The target is ribose 5-phosphate isomerase B from Bacillota.

Target sequence: MRIVVASDHGGFEYKNEIRRHLEKRGFQVLDVGTFSNESVNYPDYAAAAAKKVANGDADRGILVCTSGEGVMIAANKIKGVRAGIGYNDTVSRLLREHNDANVISFGQKFMELDDVIRRVDIFLETPFNGGRHANRVEIIKNIEKDK

Starting minibinder: HEEEEEEEEENRQLLRMLRQLLRAVEELEEEYEEARRRRNRSPQELQQIRQRFEGMRDHLEFLMENHPAIQENPELRRIAEEILRRLERRRRQQ

Predicted structure:
């Protein structure tokens, strides 16, 4: 499984800790930035990561900013991406089980690192349930085609 | 007028981003060389650093695709080409 990670400056430290955690677990991790604490525009980083997921270069994306909202919004503008915020363990599981999400986001200022790391593991280990949920995902995909 | 001022501000922001990326590449080059020189260096550690170089390459390619000013402005283009040259050197050291 190949994983892309990205953040702006507000998520820089958590993005690096997530990368180190995944490297320790033996994953191939593509880190597309940001690469320092200096201020950057979050859409450039979220979109870069989202495009790697959309074109099949990564299987999952993990994004961090201050609240998790901006990077999620930007990622969802890339066709083929379904991004959501991992604001608790249950939601992080349901993003996979129900929504076939391929990108998860976190807010560094509002979430504890240990919780984020656990939710990353939940997200990566949880399969999509299919069934009636596949029909709803297909509706989402059809909305993208009309653009 | 306003369009010229917005274009100049975009170019300044892009310049800051490219300079940040160049510094990040230089720092990772130092980290890579330190890891290479260790007597008992780990193949996995070196591979992880190479993956981080590839992430920097992918981000630069994204910037170039989405910001045509990088190829149109000589100062931006020169820094982007320096970054690419450094990243290509590391790719060939596999």
């Amino acid at each position: 499984m190949r994983i892309v990670v990205a953040s702006d400056h507000g998520g820089f430290e958590y993005k690096n800790e997530i990368r180190r955690h995944l490297e320790k677990r033996g994953f191939q991790v593509l880190d597309v930035g940001t690469f320092s604490n200096e201020s950057v525009n979050y859409p450039d980083y979220a979109a870069a990561a989202a495009k790697k997921v959309a074109n099949g270069d990564a299987d999952r994306g993990i994004l961090v900013c201050t609240s998790g909202e901006g990077v999620m919004i930007a990622a969802n503008k890339i066709k083929g991406v379904r991004a959501g915020i991992g604001y608790n363990d249950t939601v992080s599981r349901l993003l996979r089980e129900h929504n076939d999400a391929n990108v998860i986001s976190f807010g560094q200022k509002f979430m504890e690192l240990d919780d984020v790391i656990r939710r990353v593991d939940i997200f990566l280990e949880t399969p999509f349930n299919g069934g009636r949920h596949a029909n709803r995902v297909e509706i989402i995909k059809n909305i993208e085609k009309d653009k | 007028h306003e369009e010229e001022e917005e274009e100049e501000e975009e170019n300044r922001q892009l310049l800051r981003m490219l300079r940040q990326l160049l510094r990040a590449v230089e720092e990772l080059e130092e980290e890579y060389e330190e890891a290479r020189r260790r007597r008992n260096r780990s193949p996995q550690e070196l591979q992880q650093i190479r993956q981080r170089f590839e992430g920097m390459r992918d981000h630069l390619e994204f910037l170039m695709e989405n910001h045509p000013a990088i190829q149109e402005n000589p100062e931006l283009r020169r820094i982007a080409e320096e970054i690419l040259r450094r990243l290509e050197r590391r790719r060939r050291q596999q």

All structures and outcomes here are a model's predictions, plausible but never measured.

What happens when the binder takes Q51N and F62Y, both in its second helix?

Result: Predicted affinity increases, and this variant becomes the incumbent, the design on which further edits are made. Y62 rests against the target's D44, A47, A48 and K51, just as F62 did, while position 51 still only grazes the surface. Binder E54 also settles against target L30. Neither edit can be credited alone.

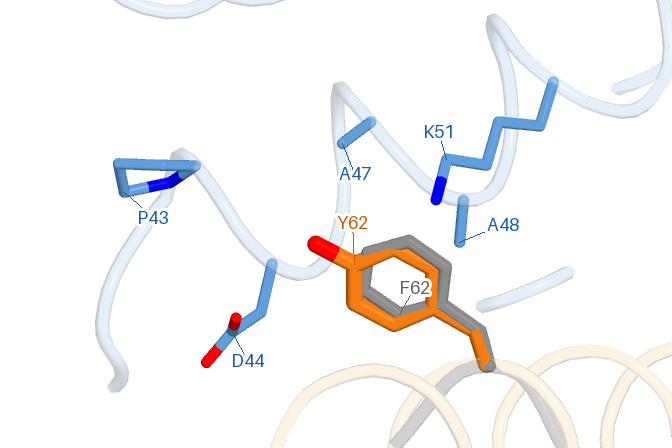
F62Y beside target P43, D44, A47, A48 and K51, with the old side chain in gray, the new one in orange and the target's residues in blue. Here and below, any dashes link polar atoms that lie close in one sampled model; the text follows the consensus of the predictions, so the two can differ.

How does Q20F, in the binder's first helix, fare?

Result: Predicted affinity is about the same, so the incumbent stays. Glutamine's hydrogen bonds to target T34 and S36 give way to a ring lying against target E38. Among other shifts, binder R23 loses its salt bridge to E38, so gains and losses may cancel.

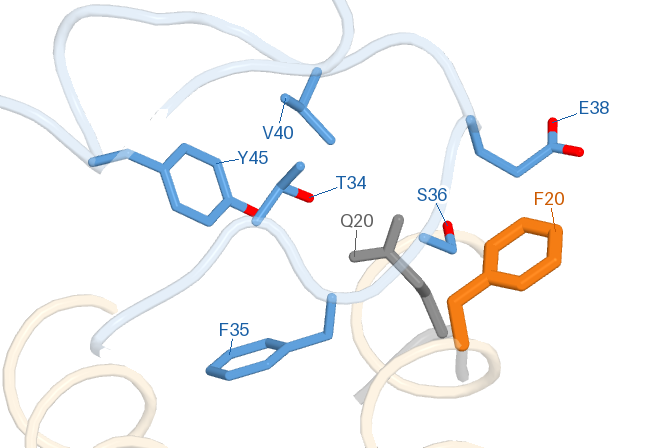
Q20F with target T34, F35, S36, E38, V40 and Y45.

What about E54Q and Y62H, both in helix 2?

Result: The variant ties with the incumbent and is set aside. Position 54 touches target L30 either way. H62 forms hydrogen bonds to target D44 and K51, but binder N66 loses its own bond to K51, which may offset them.

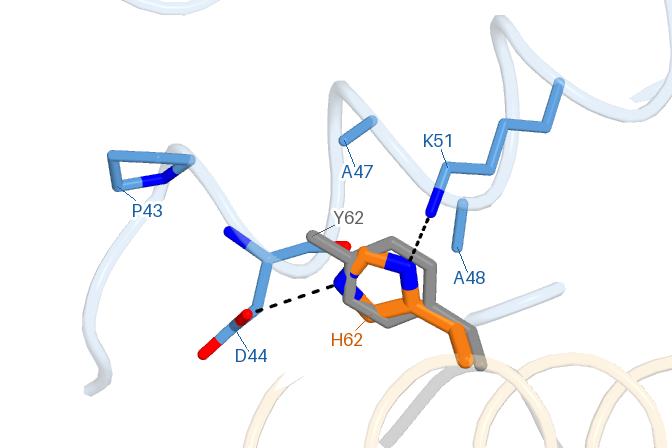
Y62H with target P43, D44, A47, A48 and K51.

What does H59F do in helix 2?

Result: The variant is predicted to bind better, and F59 is carried forward. Histidine made a hydrogen bond to the backbone of target V32 and sat among V32, F35, D44 and Y45. Phenylalanine gives up the bond, keeps those neighbors and reaches target A48, though binder L63 leaves D44. This largely nonpolar patch probably suits a hydrophobic side chain more than a polar ring.

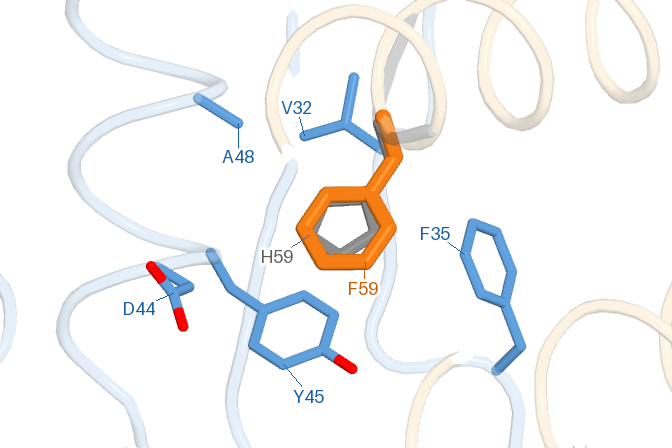
H59F with target V32, F35, D44, Y45 and A48.

And if helix 2 takes F59L together with Y62H?

Result: Predicted affinity hardly moves, and the incumbent stands. The smaller leucine keeps target V32, F35 and Y45 but no longer reaches D44 or A48. H62 again bonds to target D44 and K51, while binder M17 gains contact with target V40 and D44. Position 59 apparently need not be aromatic, at least in this company.

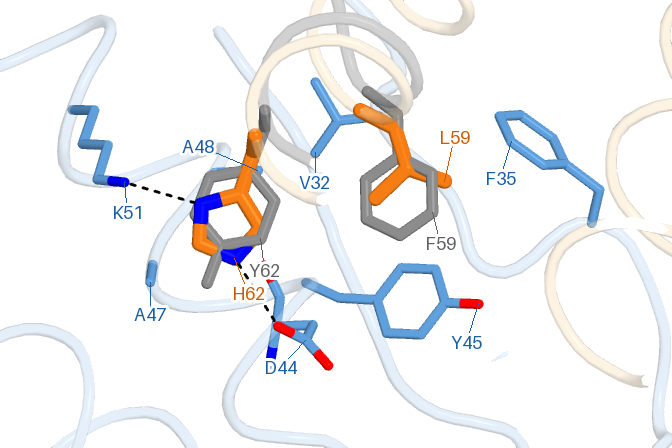
F59L and Y62H with target V32, F35, D44, Y45, A47, A48 and K51.

What comes of pairing Q20I in helix 1 with H67Y in the loop after helix 2?

Result: Predicted affinity is higher, and both edits join the incumbent. Position 20 trades hydrogen bonds, here to target S36 and Y45, for packing against F35 and E38. Y67 keeps histidine's hydrogen bond to target D44 and also leans on that residue. Binder R16 gains a bond to the backbone of target S39, and binder M17 meets D44. Closer packing is a plausible cause, though either edit could be responsible.

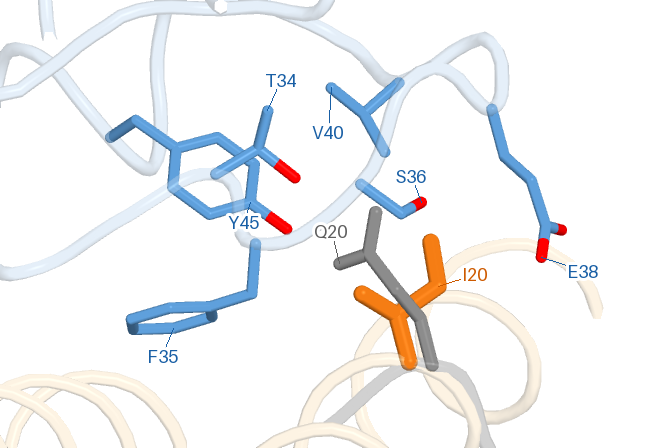
Q20I with target T34, F35, S36, E38, V40 and Y45.

How does the design respond to G55W in helix 2?

Result: Predicted affinity decreases sharply, and the edit is dropped. Glycine only skimmed target L30, D31 and V32, whereas tryptophan presses on L30, V32 and K52. Meanwhile binder L21, Q48 and R52 lose their packing with target F35, E23 and R19, respectively. The bulky ring probably wedges the surfaces apart.

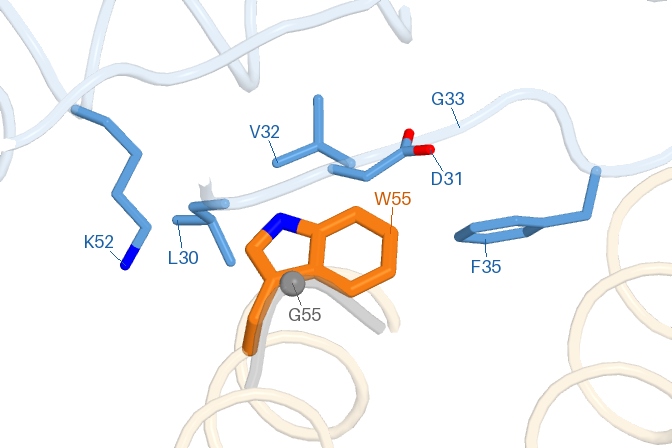
G55W with target L30, D31, V32, G33, F35 and K52.

What about G55Y at the same spot?

Result: This variant is far inferior by the score, so glycine stays. Tyrosine bonds to target Q28 and lies against V29 and L30, yet binder Q48 and R52 again come away from target E23 and R19. Both large rings gain local contacts while costing others, suggesting that glycine's small size lets the helix lie close.

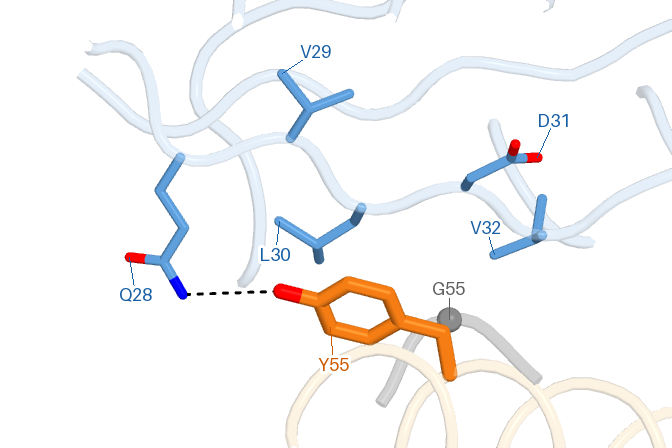
G55Y with target Q28, V29, L30, D31 and V32.

What follows from R52K in helix 2 plus Y67G in the loop?

Result: The variant is predicted to bind worse and is not kept. Lysine, like arginine, puts a positive charge against target R19, so little changes there. G67 loses both the hydrogen bond and the packing with target D44, while binder N51 gains a bond to target Q28. The loss at D44 is the likelier cause, although the edits are not tested separately.

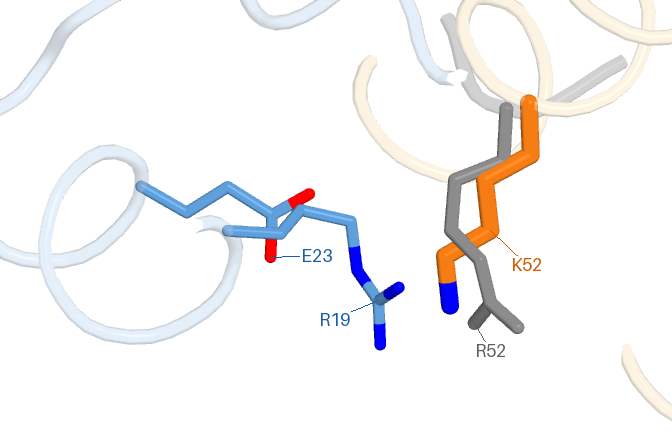
R52K with target R19 and E23.

How do L28V in helix 1 and E81Q in helix 4 compare with the incumbent?

Result: Predicted affinity is essentially unchanged, and neither is adopted. These positions make no lasting contact with the target before or after the edits.

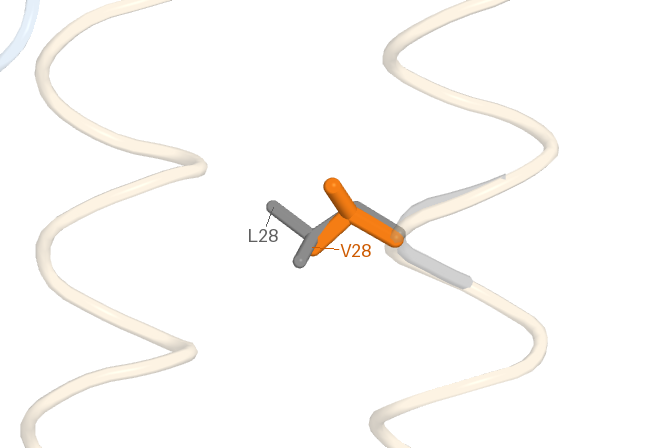
L28V, with no target residue near enough to draw.

What is the effect of Q13S in helix 1 with R57M in helix 2?

Result: The variant is level by the score, leaving the incumbent in place. Serine forms a hydrogen bond to target N41, which glutamine only brushed, and position 57 stays off the interface. A bond at the rim may add little because water can satisfy the same groups.

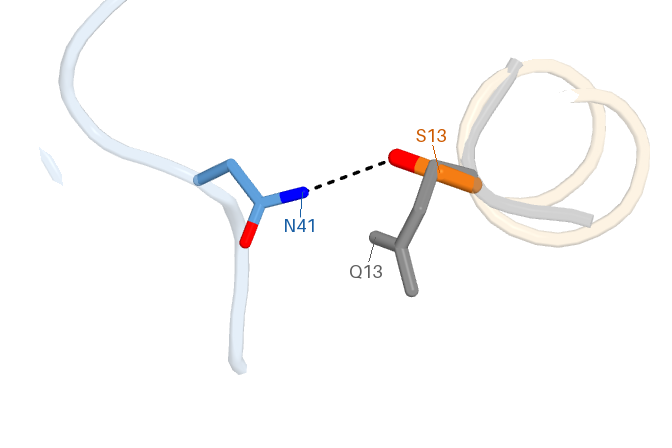
Q13S with target N41.

What happens with R52N and Y62K, both in helix 2?

Result: Predicted affinity is much lower, and both edits are discarded. N52 removes the positive charge beside target R19, but also most of the contact. K62 keeps target A48 and K51 while losing tyrosine's hold on D44 and A47. Binder F59 also slips off A48, and binder N66 loses its bond to K51. Replacing a ring with a positive charge next to K51 could explain the drop, but R52N may contribute.

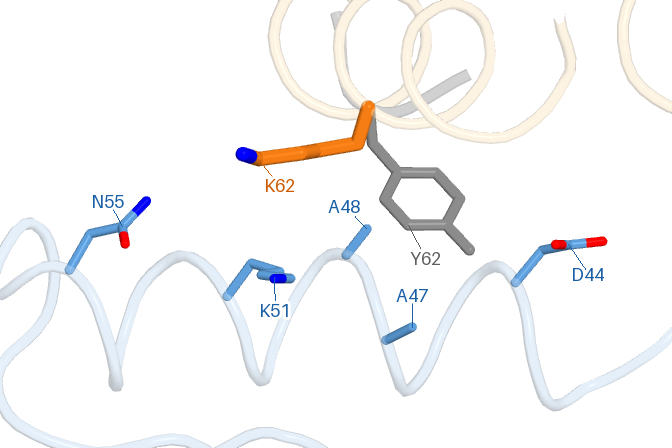
Y62K with target D44, A47, A48, K51 and N55.

What do N40D in a binder loop and R89E in helix 4 bring?

Result: The variant is predicted to bind about as well as the incumbent, which stays. Both edits make the binder more negative, at positions that do not engage the target in either form.

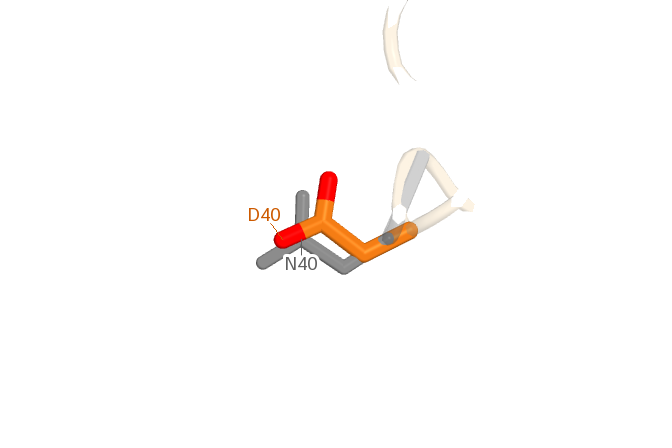
N40D, with no target residue within drawing range.

How does helix 2 take the pair R52Y and F59Y?

Result: Predicted affinity decreases steeply, so the incumbent holds. Y52 stays against target R19 and adds D31 and F35. Y59 retains target D44, Y45 and A48 but swaps V32 for F35, while binder M17 and I20 lose target Y45 and F35, respectively. A hydroxyl may be poorly accommodated in the nonpolar patch, or the ring at 52 may disturb helix 1's seating. This pair cannot separate the two.

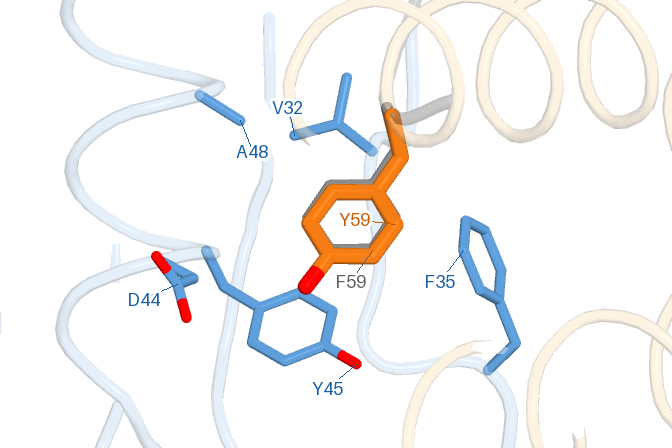
F59Y with target V32, F35, D44, Y45 and A48.

What does E2S do near the start of helix 1?

Result: Predicted affinity holds steady, and the edit is not retained. Neither glutamate nor serine has a stable contact with the target here.

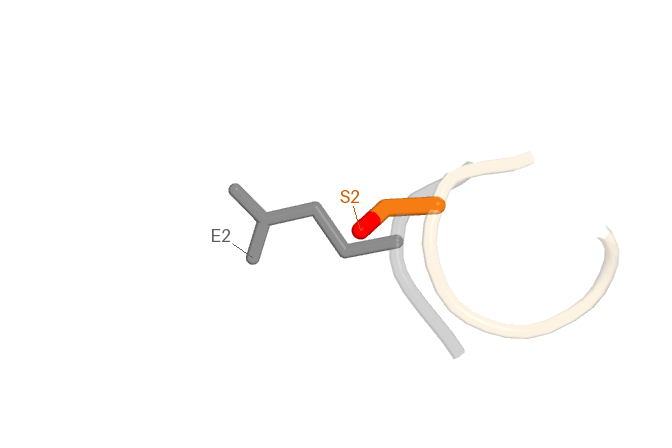
E2S, with no target residue close enough to show.

The best design overall carries Q20I, Q51N, H59F, F62Y and H67Y. It is predicted to bind far better than the starting design, and its interface is modelled with confidence.

Final sequence: HEEEEEEEEENRQLLRMLRILLRAVEELEEEYEEARRRRNRSPQELQQIRNRFEGMRDFLEYLMENYPAIQENPELRRIAEEILRRLERRRRQQ

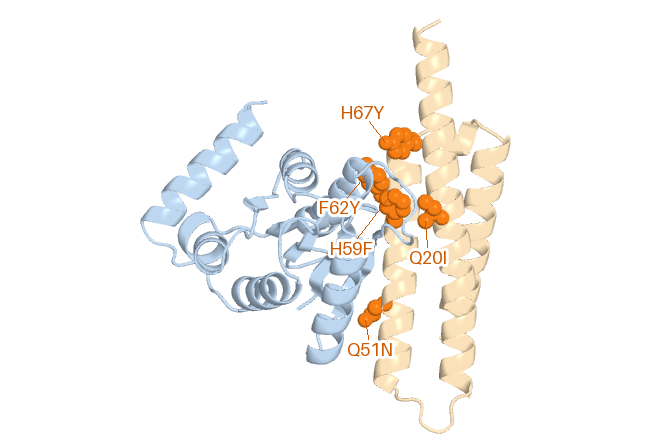
The whole final complex, with the target in pale blue, the binder in pale orange and the side chains that differ from the start as orange spheres.

So what does this target want? The predictions favor a binder that covers the patch around target V32, F35, D44, Y45 and A48. At its center, binder position 59 suits a hydrophobic side chain: phenylalanine is the only improvement traced to a single edit, and leucine is tolerated alongside H62. Binder M17, I20, L21, A24 and M56 supply the surrounding nonpolar surface, mostly against target F35.

At binder positions 62 and 67, the predictions favor rings that can both rest against target D44 and hydrogen bond to it. Tyrosine serves at each, and histidine does about as well at 62. Polar links complete the modelled interface, with binder E54 and D58 forming salt bridges to target R2 and K52, and binder R16 and N66 bonding to target S39 and K51, though their individual worth is not established.

The clearest thing to avoid is a bulky ring at binder position 55, where glycine is strongly preferred to tryptophan or tyrosine. Tyrosine at 59, lysine at 62 and glycine at 67 are also suspect, but each comes paired with a replacement of binder R52, so keeping that arginine is prudent despite the like charge of target R19. Edits away from the interface leave predicted affinity about where it is.